# Nanobody variants against ribosome-associated translation inhibitor RaiA

The target, RaiA: MNISVKSVHFHADQKLVNYIEKKISRLNRYFDRTNIEAEVHLKLQDNGGRVQDKITEVKLHVPGGWMMDKKTSKTFESAINASVDTLRRQLLRHKEKTNGHGRIIEE

The starting nanobody, numbered sequentially along its chain: EVQLVESGGGLVQPGGSLTLSCAASGFSSSDYEMAWYRQAPGKKRELVAFITILGGSAYMDSVKGRFTISRDNAKNSVYLQMNSLRAEDTAVYYCAASNLRTDDKSWGQGTLVTVSS

All structures and outcomes here are computed rather than measured, with each swap judged by how its predicted interface rates.

## 1. What does Tyr59Trp do in the binder's CDR2?

The mutant ranks better than the start and becomes the running best. Tyrosine and tryptophan both make a backbone-to-backbone hydrogen bond with the target's His11, but the larger ring also rests against His11, Ala12 and Asp13. Nearby, binder Met60 reaches target Leu44, and binder Asp61 pairs its backbone with target His9. Which of these changes matters is unclear.

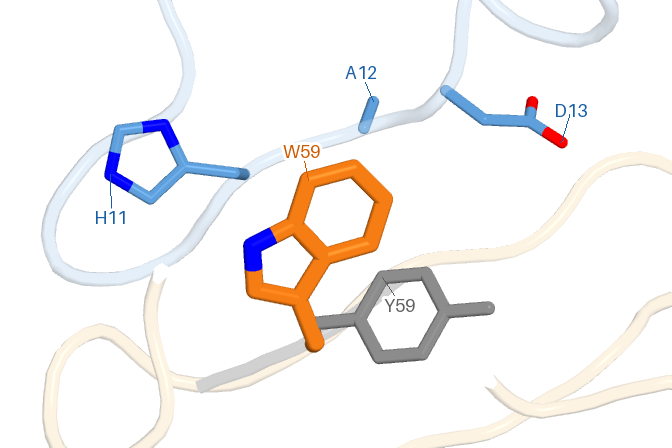
Tyr59Trp, with the old side chain in gray, the new one in orange, and target His11, Ala12 and Asp13 in blue. Each close-up shows one of several predicted models, with close polar atoms joined by dashes; the text goes by what most predictions agree on, which may be fewer bonds.

## 2. How do Ser57Ala and Ala58Val fare together?

Computed binding stays about the same, so neither CDR2 swap is kept. Alanine gives up the serine hydroxyl's hydrogen bond to target Asp13, but still touches that residue and retains the backbone bonds. Valine at 58 lies against target Phe10, as alanine did. The hydroxyl appears dispensable, at least in this pairing.

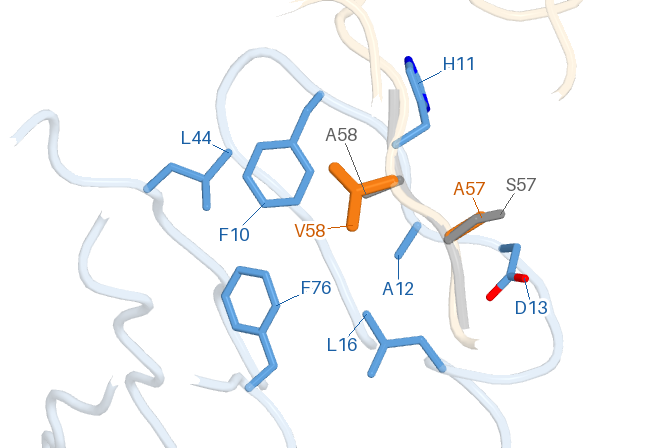
Ser57Ala and Ala58Val, with target residues including Phe10 and Asp13.

## 3. What happens with Ser57Tyr?

This mutant ranks far worse than the running best. The backbone bonds to target Asp13 survive, while the side chain trades its hydrogen bond for simple contact. Alanine made the same trade without an evident cost, so the likelier problem is fitting a bulky ring where the two backbones run close together.

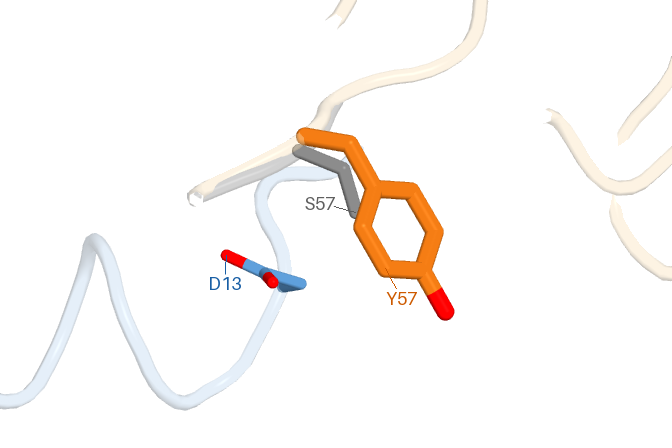
Ser57Tyr beside target Asp13.

## 4. What is the effect of Trp59Lys?

The ranking hardly moves, and tryptophan stays. Lysine keeps the backbone bond to target His11 but loses the ring's packing along His11, Ala12 and Asp13, and binder Met60 parts from target Leu44. This suggests that the packing is not essential, and it leaves tryptophan's advantage over tyrosine unexplained.

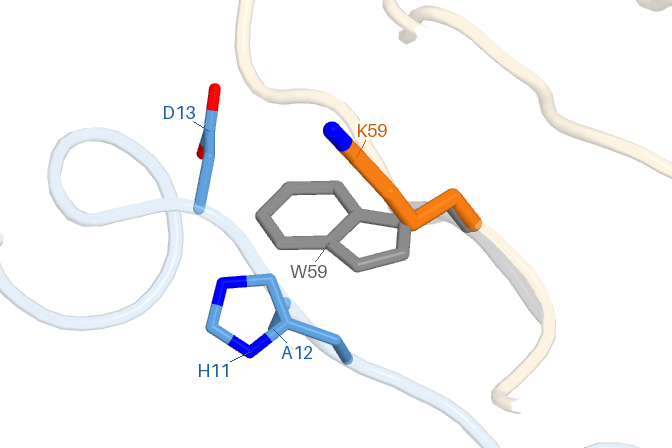
Trp59Lys with target His11, Ala12 and Asp13.

## 5. How does Ser57Asn compare with the running best?

Computed binding goes down, so serine is retained. Although asparagine is polar, it does not reproduce serine's side-chain hydrogen bond to target Asp13. It only leans on that residue, with the backbone bonds intact. Its size falls between those of alanine and tyrosine, as does its outcome, which points to limited room at this position.

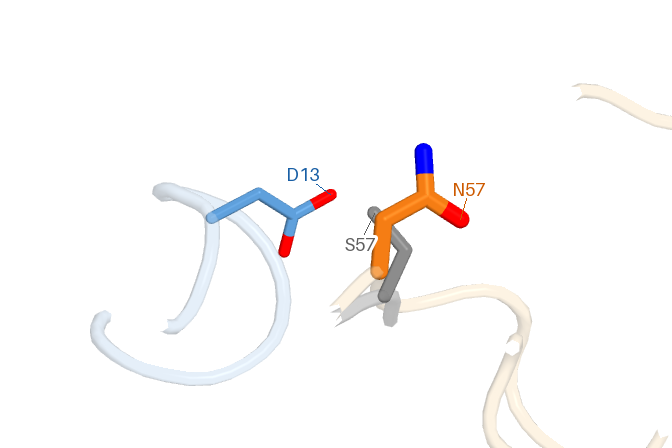
Ser57Asn next to target Asp13.

## 6. What comes of pairing Leu100Val with Lys105Glu in CDR3?

The modelled interaction gets stronger, and both swaps join Trp59 in the running best. Binder Lys105 had placed a positive charge against the target's positive Arg50. Glutamate instead forms salt bridges with target Arg50 and Lys74, touches Val51 and hydrogen-bonds to its backbone.

At 100, the shorter valine lets go of target Val51, stays against Thr75 and bonds through its backbone to Ser78. Elsewhere, binder Tyr37 gains a hydrogen bond to the backbone of target Gln52, while binder Asp61 loses bonds to target His9 and Phe10. The charge reversal is a plausible source of the gain, but this mutant cannot separate the two swaps.

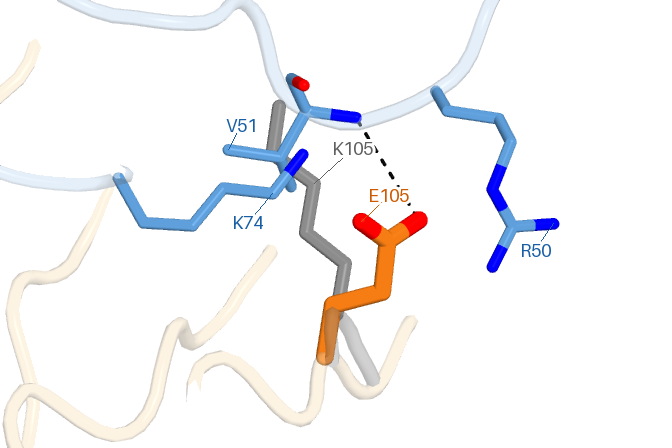
Lys105Glu with target Arg50, Val51 and Lys74, the old binder laid onto the new pose.

## 7. What does Ala58Val do on its own?

It performs about as well in silico as the running best, which keeps alanine. Valine extends the contact with target Phe10 to Ala12 and Phe76, while binder Asp61 and Lys64 lose contacts with target His11. There seems to be room for a larger hydrophobic group, but filling it brings no net benefit.

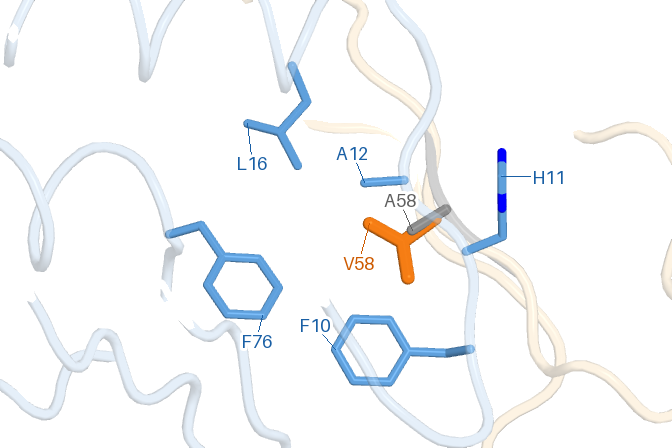
Ala58Val among target Phe10, His11, Ala12, Leu16 and Phe76.

## 8. How does CDR2 respond to Thr52Ile with Ser57Pro?

Computed binding drops sharply, and both swaps are discarded. Isoleucine touches target Leu16 and Glu77 but cannot replace threonine's hydrogen bond to Glu77. Proline, which has neither a hydroxyl nor a backbone NH, keeps only part of serine's bonding to target Asp13. Binder Trp59 also comes away from target Ala12 and Asp13. The lost hydrogen bonds may explain the drop, though neither swap can be singled out.

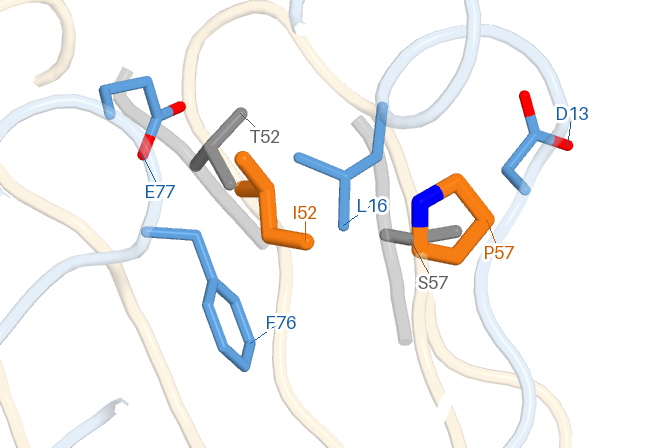
Thr52Ile and Ser57Pro with target Asp13, Leu16, Phe76 and Glu77.

## 9. Where does Asp103Ser rank?

It ranks about level with the running best and is not carried forward. In this background, either residue at this CDR3 position simply rests against target Lys74. Binder Glu105 loses its salt bridge to that lysine, which suggests that neither this bridge nor the charge at 103 is crucial.

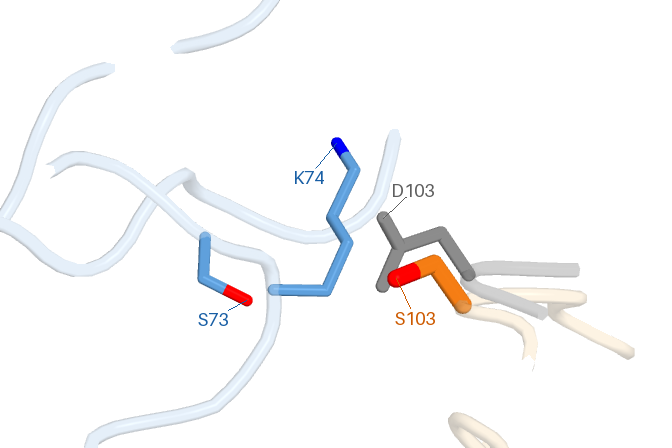
Asp103Ser near target Ser73 and Lys74.

## 10. What follows from Ser98Gly?

The mutant outperforms the running best in silico and takes its place. Serine at this CDR3 position only grazed target Val51 and Lys74, and glycine just brushes Val51. Binder Glu33 loses contact with target Thr75, and binder Glu105 loses its bridge to target Lys74. The contacts do not explain the gain, though glycine's flexibility might let the loop settle more comfortably.

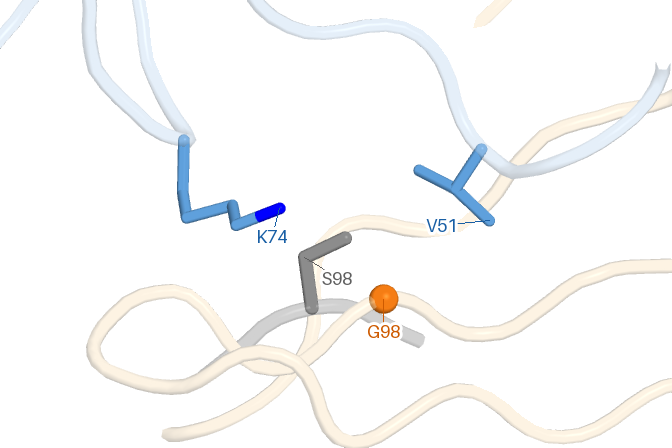
Ser98Gly with target Val51 and Lys74.

## 11. What about Ala58Gly?

The modelled interaction is essentially unchanged, so alanine remains. Without its methyl group, position 58 only skims target Phe10, His11 and Ala12. Binder Phe50 gains contact with target Phe10 and Leu16 while leaving Lys54, which may make up for the missing packing.

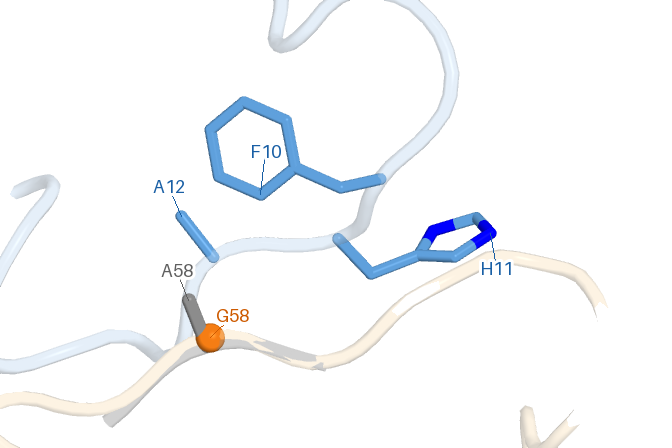
Ala58Gly beside target Phe10, His11 and Ala12.

## 12. How does Glu105His fare?

It underperforms by a wide margin in silico and is dropped. Histidine still lies against target Arg50 and Val51, but the salt bridge to Arg50 and the hydrogen bond to the Val51 backbone are gone. The binder's framework residues Tyr37 and Arg45 also lose their bonds to the target backbone, at Gln52 and Gly49 respectively. A mostly neutral ring apparently cannot hold this loop as the carboxylate does.

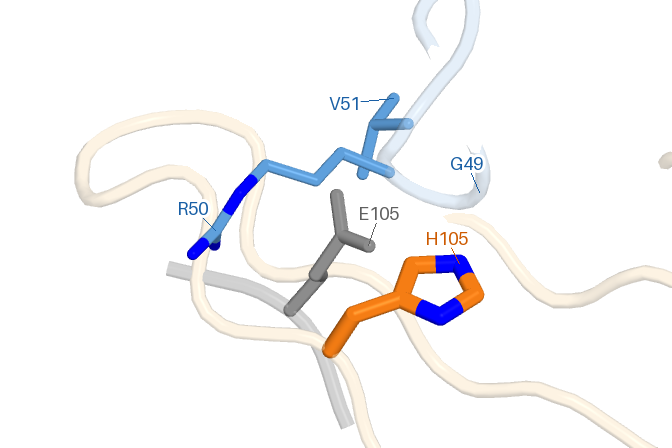
Glu105His with target Gly49, Arg50 and Val51.

## 13. What does Gly56Asp change?

The mutant ranks worse, and this CDR2 glycine stays. Glycine made only glancing contact with the target. Aspartate presses against target Lys15 and Leu16 and forms a salt bridge with Lys15, but it also sits near the negative Asp13 and Glu77. Binder Thr52 loses its hydrogen bond to Glu77 as well. Repulsion and the lost bond probably outweigh the new bridge.

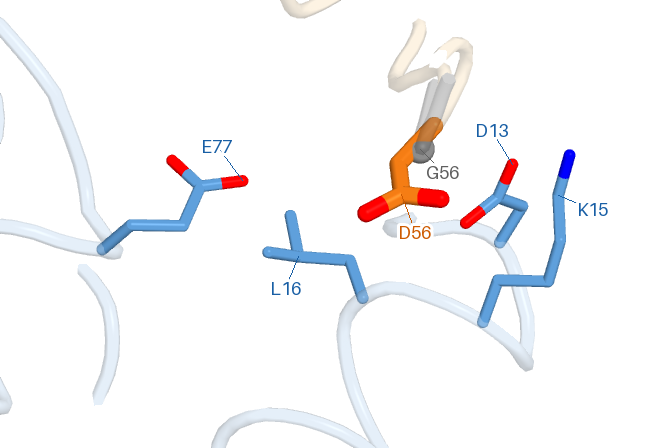
Gly56Asp among target Asp13, Lys15, Leu16 and Glu77.

## 14. What is the result of Glu105Gly?

The modelled interaction gets much weaker, leaving the running best as it is. With no side chain, position 105 hardly reaches target Arg50 and loses both the salt bridge and its contacts with Val51. Binder Tyr37 and Arg45 again lose their bonds to target Gln52 and Gly49. New hydrogen bonds from binder Tyr37 and Ser106 to target Arg50 do not appear to compensate.

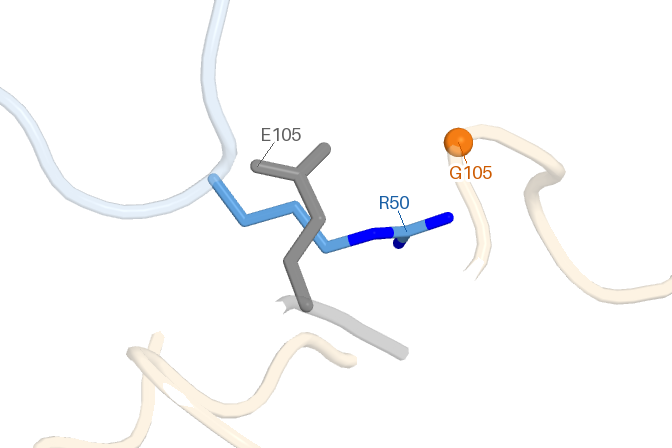
Glu105Gly with target Arg50, the old binder laid onto the new pose.

## 15. And how does Glu105Phe do?

Computed binding goes down, though less steeply than with histidine or glycine, and glutamate is kept. The ring covers target Gly49, Arg50 and Val51 but offers neither of glutamate's polar interactions, and the same framework bonds are lost. Binder Asp103 picks up a hydrogen bond to the Val51 backbone, which may soften the loss.

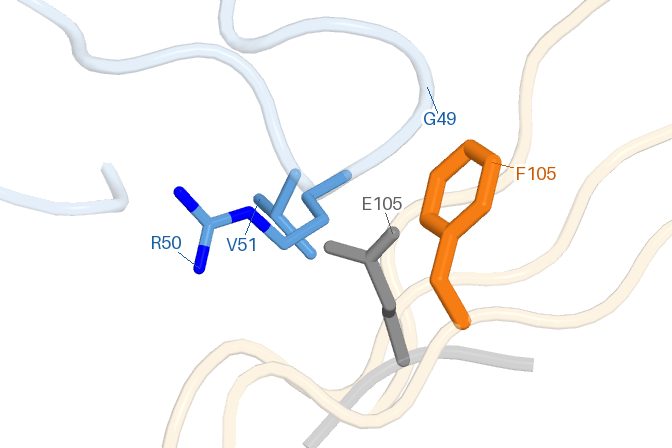
Glu105Phe against target Gly49, Arg50 and Val51.

## 16. What does Thr52Asp do?

It underperforms the running best in silico, so threonine stays. Threonine's hydroxyl donates a hydrogen bond to target Glu77. Aspartate still touches that residue, but replaces the bond with a close approach of two negative charges, a likely reason for the decline.

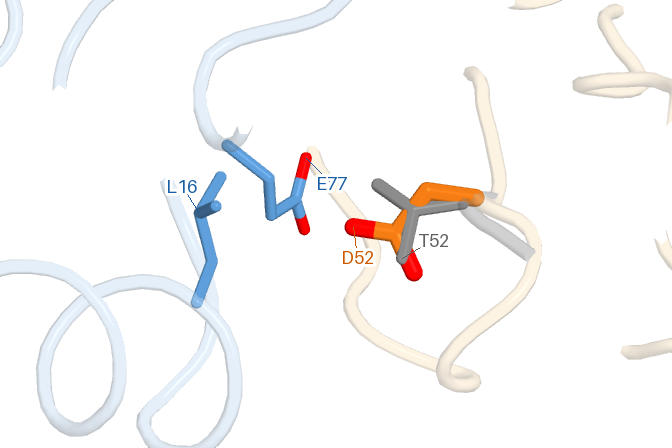
Thr52Asp with target Leu16 and Glu77.

## 17. How does Ala58Val fare with Gly98 in place?

Once more it ranks about the same and is not adopted. Valine again adds target Ala12 and Phe76 to the Phe10 contact. Binder Lys64 gains a hydrogen bond to target His11, while binder Leu47 and Met60 separate from target Gln52 and Leu44, so gains and losses may cancel.

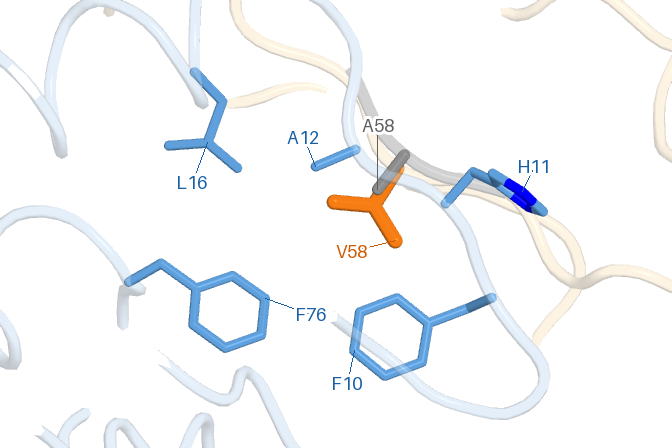
Ala58Val with target Phe10, His11, Ala12, Leu16 and Phe76.

## 18. What happens with Trp59Asn?

Computed binding holds roughly steady, and tryptophan is retained. Like lysine, asparagine preserves the backbone bond to target His11 while giving up the packing along His11, Ala12 and Asp13. Binder Asp61 exchanges a hydrogen bond to His11 for contact with target Phe10. Position 59 seems to accept very different side chains.

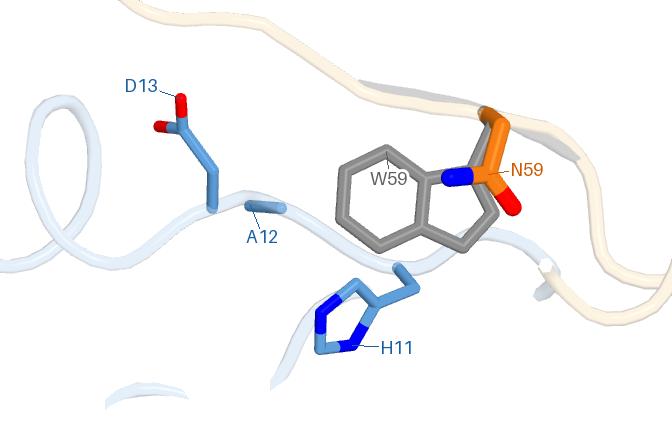
Trp59Asn beside target His11, Ala12 and Asp13.

## Which design ranks best overall?

The design carrying Tyr59Trp, Ser98Gly, Leu100Val and Lys105Glu comes out on top. It ranks far better than the start and its interface is predicted with confidence, although whether it really binds is unknown.

Its sequence: EVQLVESGGGLVQPGGSLTLSCAASGFSSSDYEMAWYRQAPGKKRELVAFITILGGSAWMDSVKGRFTISRDNAKNSVYLQMNSLRAEDTAVYYCAAGNVRTDDESWGQGTLVTVSS

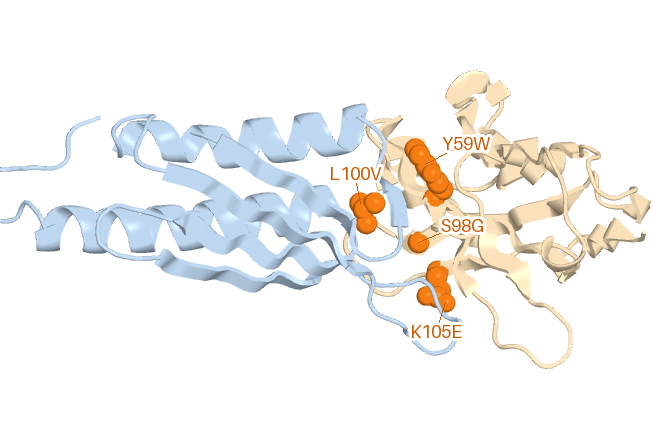
The whole final complex, with the target in pale blue, the binder in pale orange and the side chains that differ from the start as orange spheres.

## What does RaiA want from a binder?

The predictions most clearly favor glutamate at binder position 105, where it pairs with target Arg50 and bonds to the Val51 backbone. Histidine, phenylalanine and glycine all rank lower, and each also costs the framework its bonds to target Gly49 and Gln52. Elsewhere in CDR3, glycine is preferred to serine at 98, and 103 accepts aspartate or serine. Valine at 100 is supported only in combination with Glu105.

In CDR2, the predictions favor keeping the backbone of positions 57 and 59 paired with target Asp13 and His11. Position 57 does best with a small side chain such as serine. Position 58, facing target Phe10, tolerates glycine, alanine or valine. At 59, tryptophan outranks tyrosine, but lysine and asparagine do about as well as tryptophan. Position 52 is suited by threonine, a hydrogen-bond donor for target Glu77.

The computed results argue against bulk at 57, the combination of Ile52 and Pro57, and negative charge at 52 or 56, close to the target's acidic residues. An acidic side chain is favored where the binder meets the basic Arg50.